The target is a thiosulfate sulfurtransferase from an unclassified Oleiphilus.

Target sequence: MSYKCISVPQARSLMREKACSLVDIRDPASFASVNIEGSVHISNDNVQQYLSDMDKEKPLIVVCYHGNSSQGAAEFFASQGCREVYSLDGGFVEWQQGD

Starting nanobody, numbered sequentially rather than by an antibody scheme: EVQLVESGGGLVQPGGSLTLSCAASGFTFSDFTMAWYRQAPGKKRELVAGISTRGNTLYADSVKGRFTISRDNAKNSVYLQMNSLRAEDTAVYYCAAGDAKRGSFWWDLKYWGQGTLVTVSS

Computed backbone of the complex, before any changes:
Amino acid sequence: MSYKCISVPQARSLMREKACSLVDIRDPASFASVNIEGSVHISNDNVQQYLSDMDKEKPLIVVCYHGNSSQGAAEFFASQGCREVYSLDGGFVEWQQGD
Amino acid sequence: EVQLVESGGGLVQPGGSLTLSCAASGFTFSDFTMAWYRQAPGKKRELVAGISTRGNTLYADSVKGRFTISRDNAKNSVYLQMNSLRAEDTAVYYCAAGDAKRGSFWWDLKYWGQGTLVTVSS
């Protein structure tokens, strides 16, 4: 299984058409300060529980700061059985600019 | 300098058990996320088990119920107890580490040991 990279406009379009899961892997302080509505903060401490609780058939969008480290995380989620996984190009920084 | 040294590999029969150890030096061990990876010949390296600085664990589906990861911060060591071993567990096993203060995840660890070979064969 593998993931795909998705642009901010593509992600906004997907979220309008389907119920999506959103996860944010930025540091806790940055997530607490500002984040994408509906996103869940993920760390090594809660990822096992999150995988246990999530609907793996829903599209999953993985967000970091700039879209680089979210690619490794997206590959990881795909390896854990998530059926449709995206890494957000440009990350939270680009998402915020387009709101 | 960061060093991770694995030990405990060897030849074992199917159904047997082994305990792998990884001794760490050159960093504040309690600040680091630790993991075991393995690589069988001709295959990609895969995550076997991870343990966070707080003791939370993650296991690959193929090893759940058979393998247990643990850490001993006083001894700067991480362990992998492997029970009910199967031929498909044959691989070189690697200890890996990442600085939790720098946001390292189990899937993106920076430091790696040289590996210890586990062969499961009758």

All structures and outcomes described here are computed predictions, and none has been tested experimentally.

## Variant 1: N56S and D108N

Bearing N56S and D108N, the binder is predicted to bind more strongly than the starting design, the initial reference. In CDR2, S56 keeps the asparagine's packing and hydrogen bond with target D45 but gives up a bond to that residue's backbone. Nearby, the backbone of binder L58 gains a hydrogen bond to target Q48. Position 108, in CDR3, makes no lasting contact either way. The smaller serine may let CDR2 settle differently, although neither edit is tested alone. Both are carried forward in the new reference.

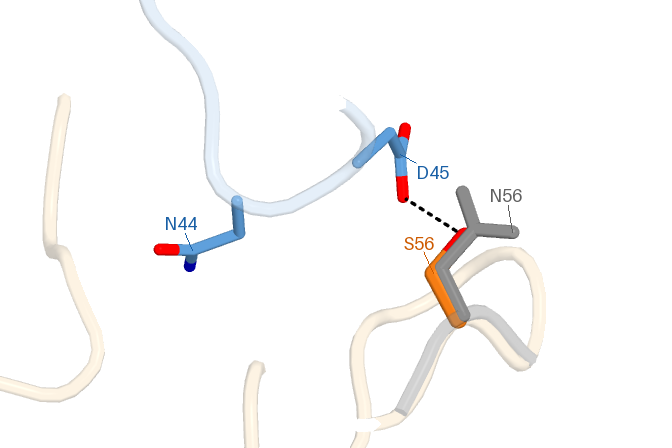
N56S, with the old side chain in gray, the new one in orange, and target N44 and D45 in blue. These views use one predicted model apiece and draw its polar contacts as dashes; only those that persist from model to model count as bonds in the text.

## Variant 2: S52K

Modeling suggests that S52K loosens binding relative to the reference. Binder S52, in CDR2, hydrogen-bonds to target D45. Lysine might seem a good partner for that acid, but the variant cannot be placed reliably on the target, so its contacts offer no explanation. S52 stays.

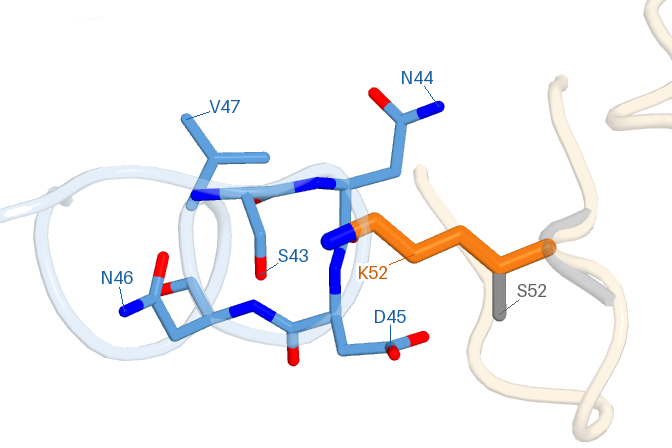
S52K laid onto the reference pose, beside target residues S43 to V47.

## Variant 3: S52K and W107Y

Against the reference, S52K with W107Y is predicted to lose heavily on binding. Binder W107, in CDR3, lies against G72, A73 and F76 of a target helix. The variant's binding geometry is uncertain, but the loss exceeds that of S52K alone, suggesting that tyrosine cannot replace the broader indole ring. Neither edit is kept.

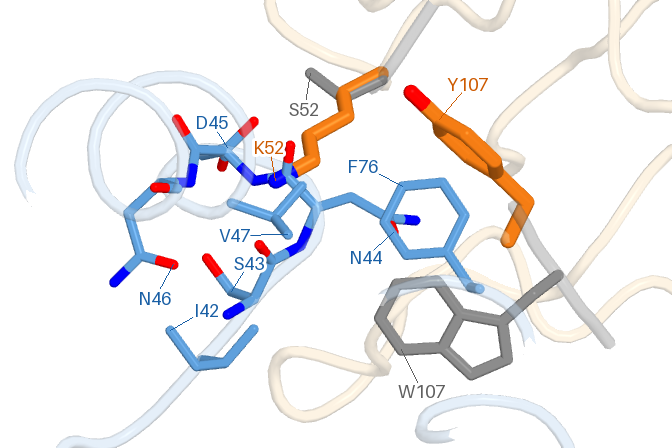
W107Y and S52K laid onto the reference pose, with target residues including N44, D45, V47 and F76.

## Variant 4: S56N and W107F

If S56N and W107F are applied, binding is expected to go down. The first restores the original asparagine near target D45, and the second shrinks the ring facing the target helix. No dependable complex emerges, and either edit could be responsible. The reference stands.

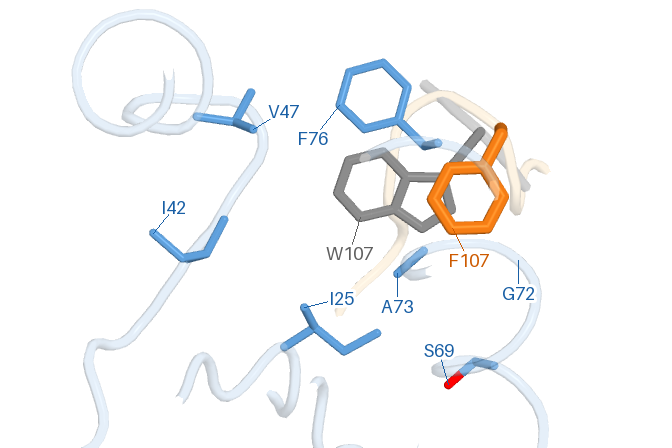
W107F among target residues including V47, G72, A73 and F76.

## Variant 5: W107I

By the model's reckoning, the W107I variant is a weaker binder than the reference. Its contacts are unresolved, but this single edit suggests that hydrophobicity alone is insufficient at binder position 107. Target G72 and A73 have little side-chain bulk and plausibly offer a surface that a flat indole covers better than a short, branched chain. W107 is retained.

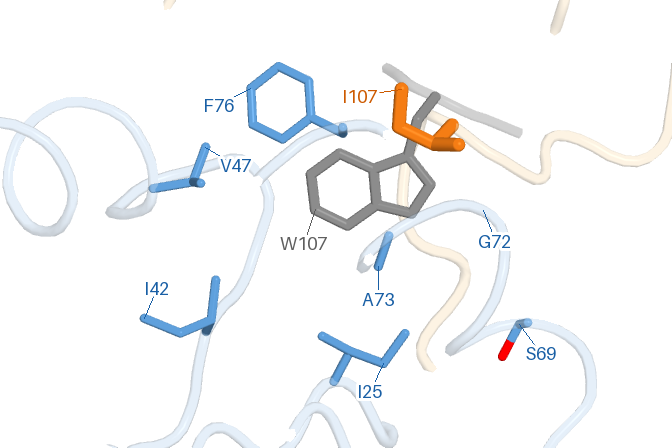
W107I with target I25, I42, V47, S69, G72, A73 and F76.

## Variant 6: S56N and F105Y

Bearing S56N and F105Y, the binder is predicted to bind less strongly than the reference. Binder F105, in CDR3, rests against target I25 and S43, whereas tyrosine hydrogen-bonds to the I25 backbone and leans on target N44. Meanwhile, binder N56 only grazes target D45, and the backbone bond from binder L58 to target Q48 disappears. The new hydrogen bond apparently does not repay these losses, and both edits are dropped.

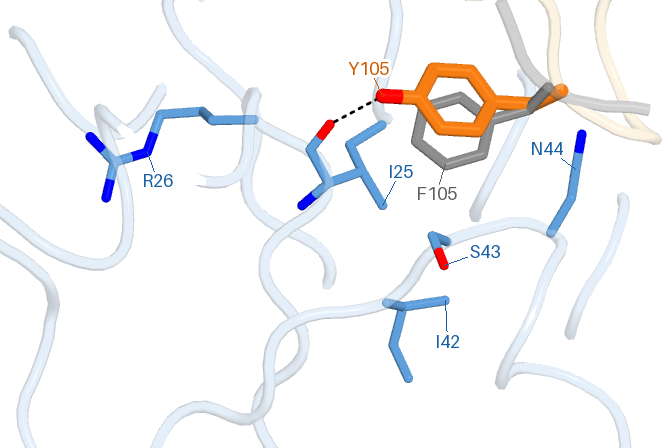
F105Y near target I25, R26, I42, S43 and N44.

## Variant 7: S52Y and F105S

The modeled complex suggests that S52Y with F105S leaves binding about level with the reference. The binder nevertheless shifts on the target. Y52 trades the bond to target D45 for one to the N44 backbone and packs against N44 and Q48, while S105 only brushes N44. Binder S56 and the T57 backbone gain hydrogen bonds to target Q48, and the Y59 backbone gains one to target Q80. In exchange, binder T33 loses its bond to N44, and binder R54 its packing and salt bridge with D45. Gains and losses seem to cancel, and the reference is unchanged.

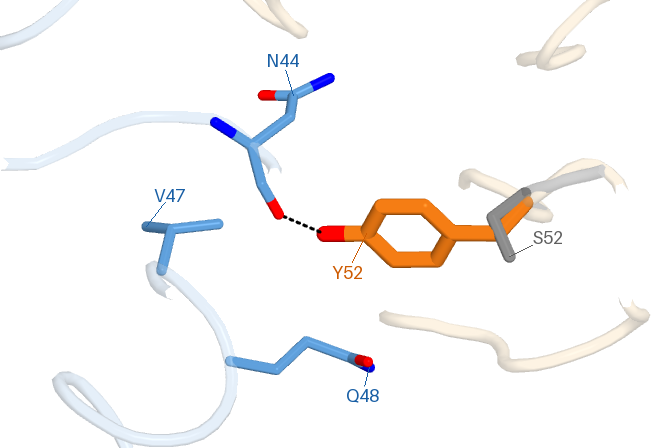
S52Y with target N44, V47 and Q48, the earlier binder laid onto the new pose.

## Variant 8: S52T

Against the reference, S52T likely ties on predicted binding. Threonine preserves the hydrogen bond to target D45 and adds packing against N44 and D45, while binder W106 gains a bond to N44. However, the bonds from binder T33 to target N44 and from binder L58 to target Q48 are lost, as is the contact of binder F105 with target S43. The extra methyl appears tolerable but is not adopted.

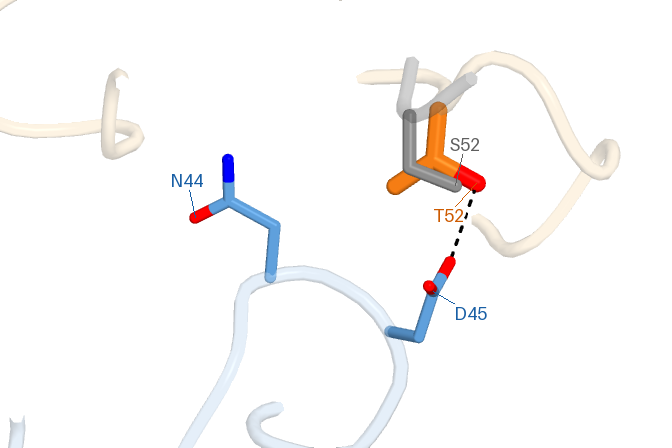
S52T beside target N44 and D45.

## Variant 9: Y59F

If Y59F is applied, binding is expected to stay roughly flat. Either ring at this CDR2 position makes only glancing contact with target Q48, so the hydroxyl probably contributes little. Y59 remains.

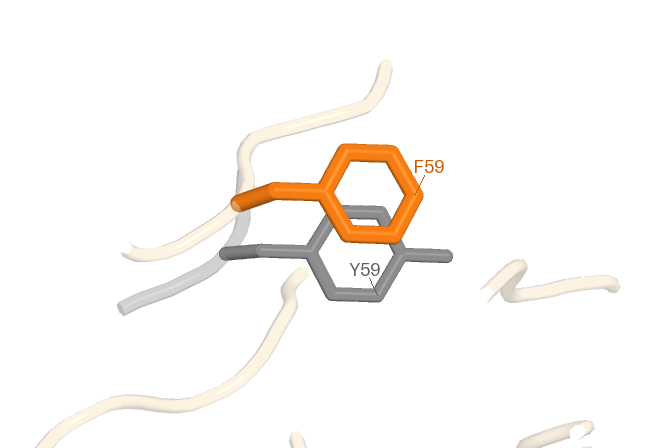
Y59F, with no target residue near enough to be drawn.

## Variant 10: T57I and W107L

By the model's reckoning, the variant with T57I and W107L is a much weaker binder than the reference. Binder T57, in CDR2, scarcely reaches target Q48, whereas W107 covers part of the target helix. Losing the indole is a plausible cause, but the variant has no reliable placement and T57I may also contribute. Both edits are discarded.

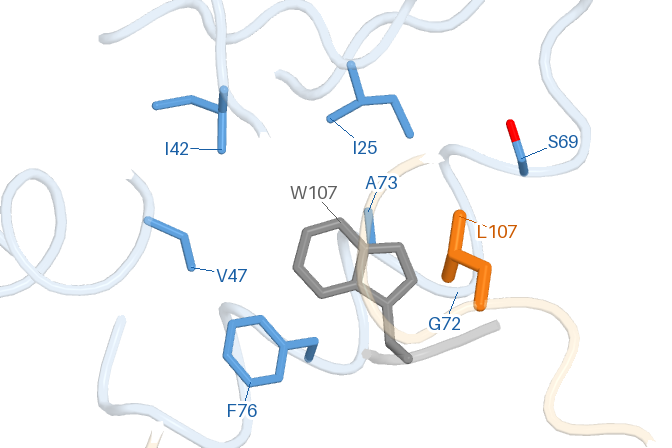
W107L among target residues including G72, A73 and F76.

## Variant 11: F105W and W107F

Bearing F105W and W107F, the binder is predicted to bind less strongly than the reference. The swap enlarges the ring that met target I25 and S43 and shrinks the one that met the helix. The new contacts cannot be assigned with confidence, nor the two effects separated. The reference is kept.

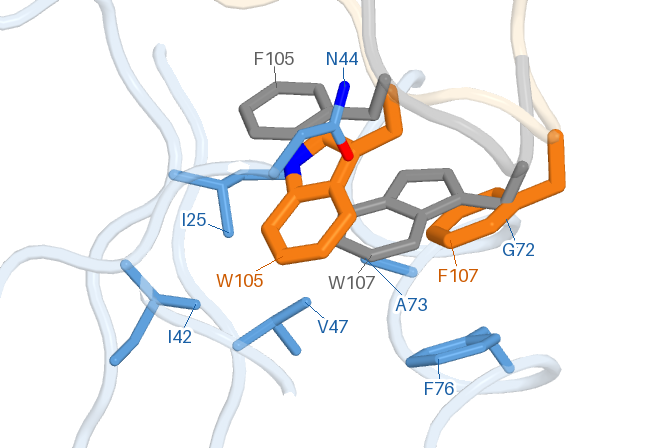
W107F and F105W with target residues including I25, N44, G72 and F76.

## Variant 12: Y59A and S104D

Modeling suggests that Y59A with S104D loosens binding relative to the reference. Y59A removes a ring that hardly meets target Q48 but may support the binder's own fold. Binder S104, in CDR3, bonds to target N44 through its backbone, and aspartate would bring negative charge toward the loop bearing target D45. Without a trustworthy complex, both explanations are conjecture. Neither edit is retained.

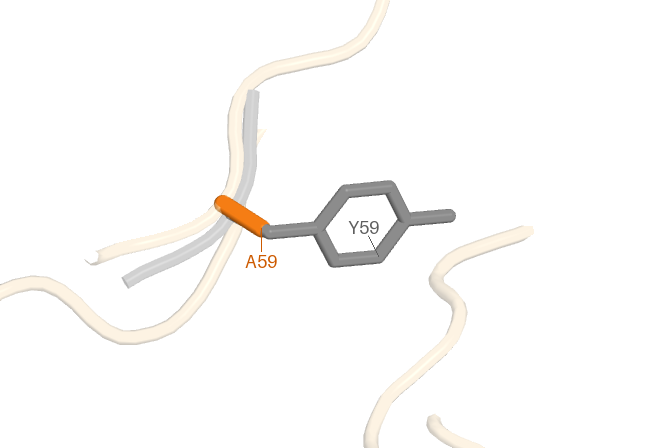
Y59A, with no target residue close enough to appear.

## Variant 13: F105L

Against the reference, F105L likely wins on predicted binding. Leucine maintains the packing against target I25 and S43, so an aromatic ring seems unnecessary here. Binder L58 gains contact with target V47 while losing its backbone bond to Q48, and the backbone of binder D61 gains a hydrogen bond to target Q80. A smaller hydrophobic side chain may allow the binder to seat more favorably. F105L joins N56S and D108N in the reference.

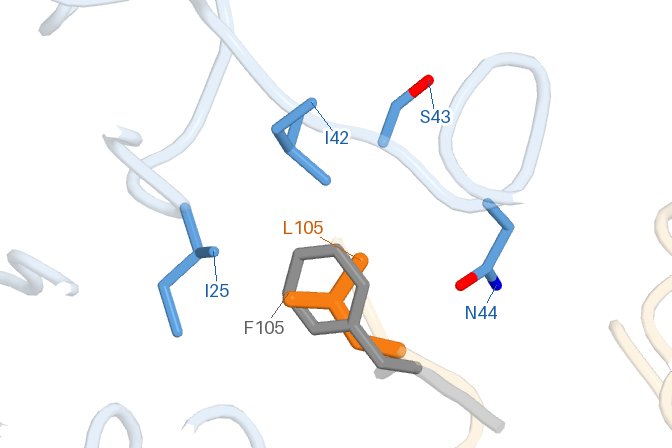
F105L beside target I25, I42, S43 and N44.

## Variant 14: W106F

If W106F is applied, binding is expected to go up. At this CDR3 position, phenylalanine keeps both the backbone hydrogen bond to target N44 and the packing against N44 and V47. The smaller ring may fit more easily, but the unchanged contacts do not explain the gain. The edit is carried into the reference.

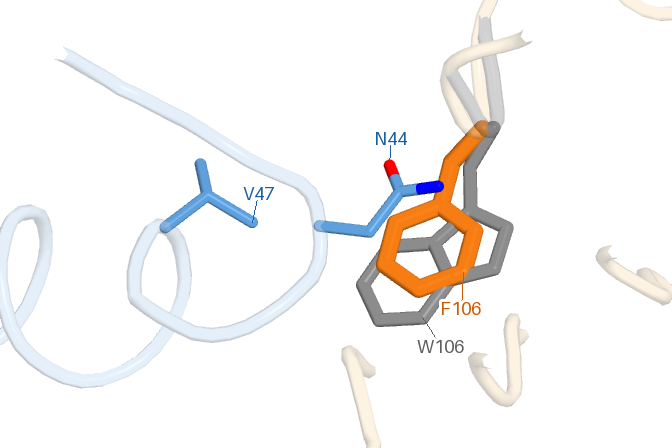
W106F next to target N44 and V47.

## Variant 15: L105D

By the model's reckoning, the L105D variant binds more weakly than the reference. Binder L105 now nestles against target I25, S43 and N44, whereas aspartate only skims I25 and N44. A carboxylate is costly to strip of water and probably a poor partner for the nonpolar I25. L105 stays.

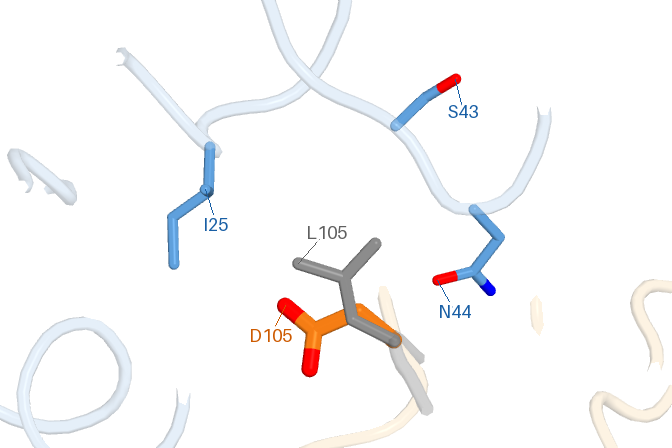
L105D with target I25, S43 and N44.

## Variant 16: F106H

Bearing F106H, the binder is predicted to bind less strongly than the reference. Histidine preserves the backbone bond and packing with target N44 but loses target V47. Both tryptophan and phenylalanine reach that valine, suggesting that imidazole is too small or too polar. F106 is retained.

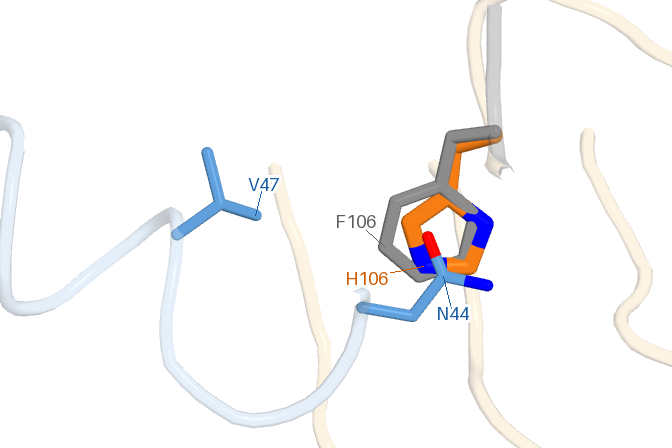
F106H beside target N44 and V47.

## Variant 17: T33R

Modeling suggests that T33R greatly loosens binding relative to the reference. Binder T33, in CDR1, hydrogen-bonds to target N44, which CDR3 also contacts. A long, charged arginine may not fit there, although no reliable complex is available to confirm this. The edit is not kept.

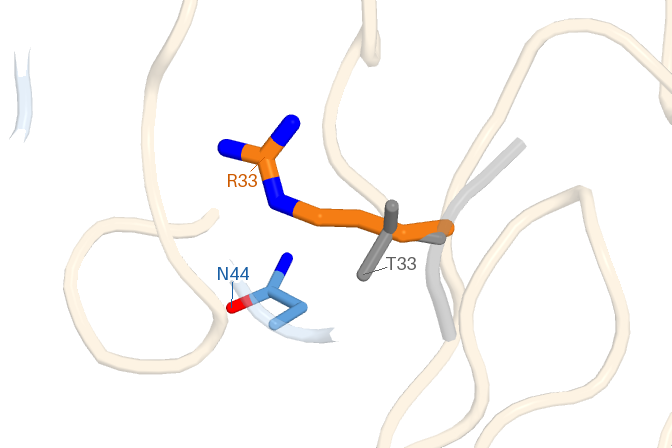
T33R near target N44.

## Final design

The best design is variant 14, which carries N56S, F105L, W106F and D108N. It is predicted to bind far better than the starting design, and its interface is modeled with moderate confidence.

Final sequence: EVQLVESGGGLVQPGGSLTLSCAASGFTFSDFTMAWYRQAPGKKRELVAGISTRGSTLYADSVKGRFTISRDNAKNSVYLQMNSLRAEDTAVYYCAAGDAKRGSLFWNLKYWGQGTLVTVSS

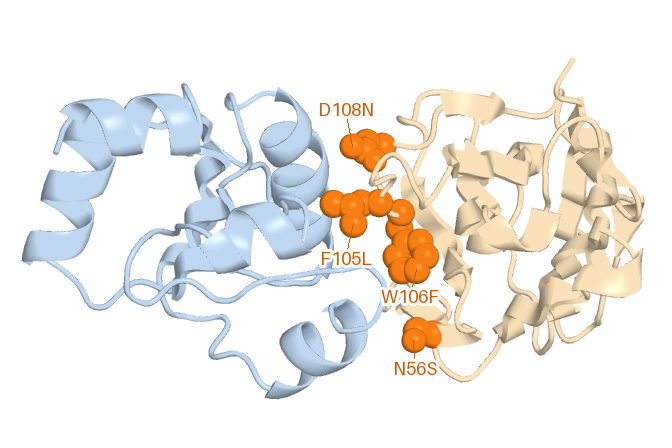
The final complex, with the target in pale blue, the binder in pale orange and the side chains that differ from the start as orange spheres.

## What the predictions favor

The predictions favor a binder that meets the target's N44 and D45 loop with polar groups and covers the neighboring surface with hydrophobic ones. Small hydroxyl side chains suit the loop: binder T33 bonds to N44, and S52 and S56 bond to D45 alongside a salt bridge from R54. Threonine is also tolerated at 52. The binder's backbone adds bonds to N44 from positions 104 and 106, to target Q48 from 59 and to target Q80 from 61.

In CDR3, the preferred residues are leucine at 105 against target I25, S43 and N44, phenylalanine at 106 against N44 and V47, and tryptophan at 107 across V47, G72, A73 and F76. Binder L58 and framework L47 extend the cover of target F76.

The predictions disfavor arginine at binder position 33, lysine at 52, aspartate at 105 and histidine at 106. They also argue against replacing W107, since every variant lacking it fares worse, although only isoleucine is tested alone.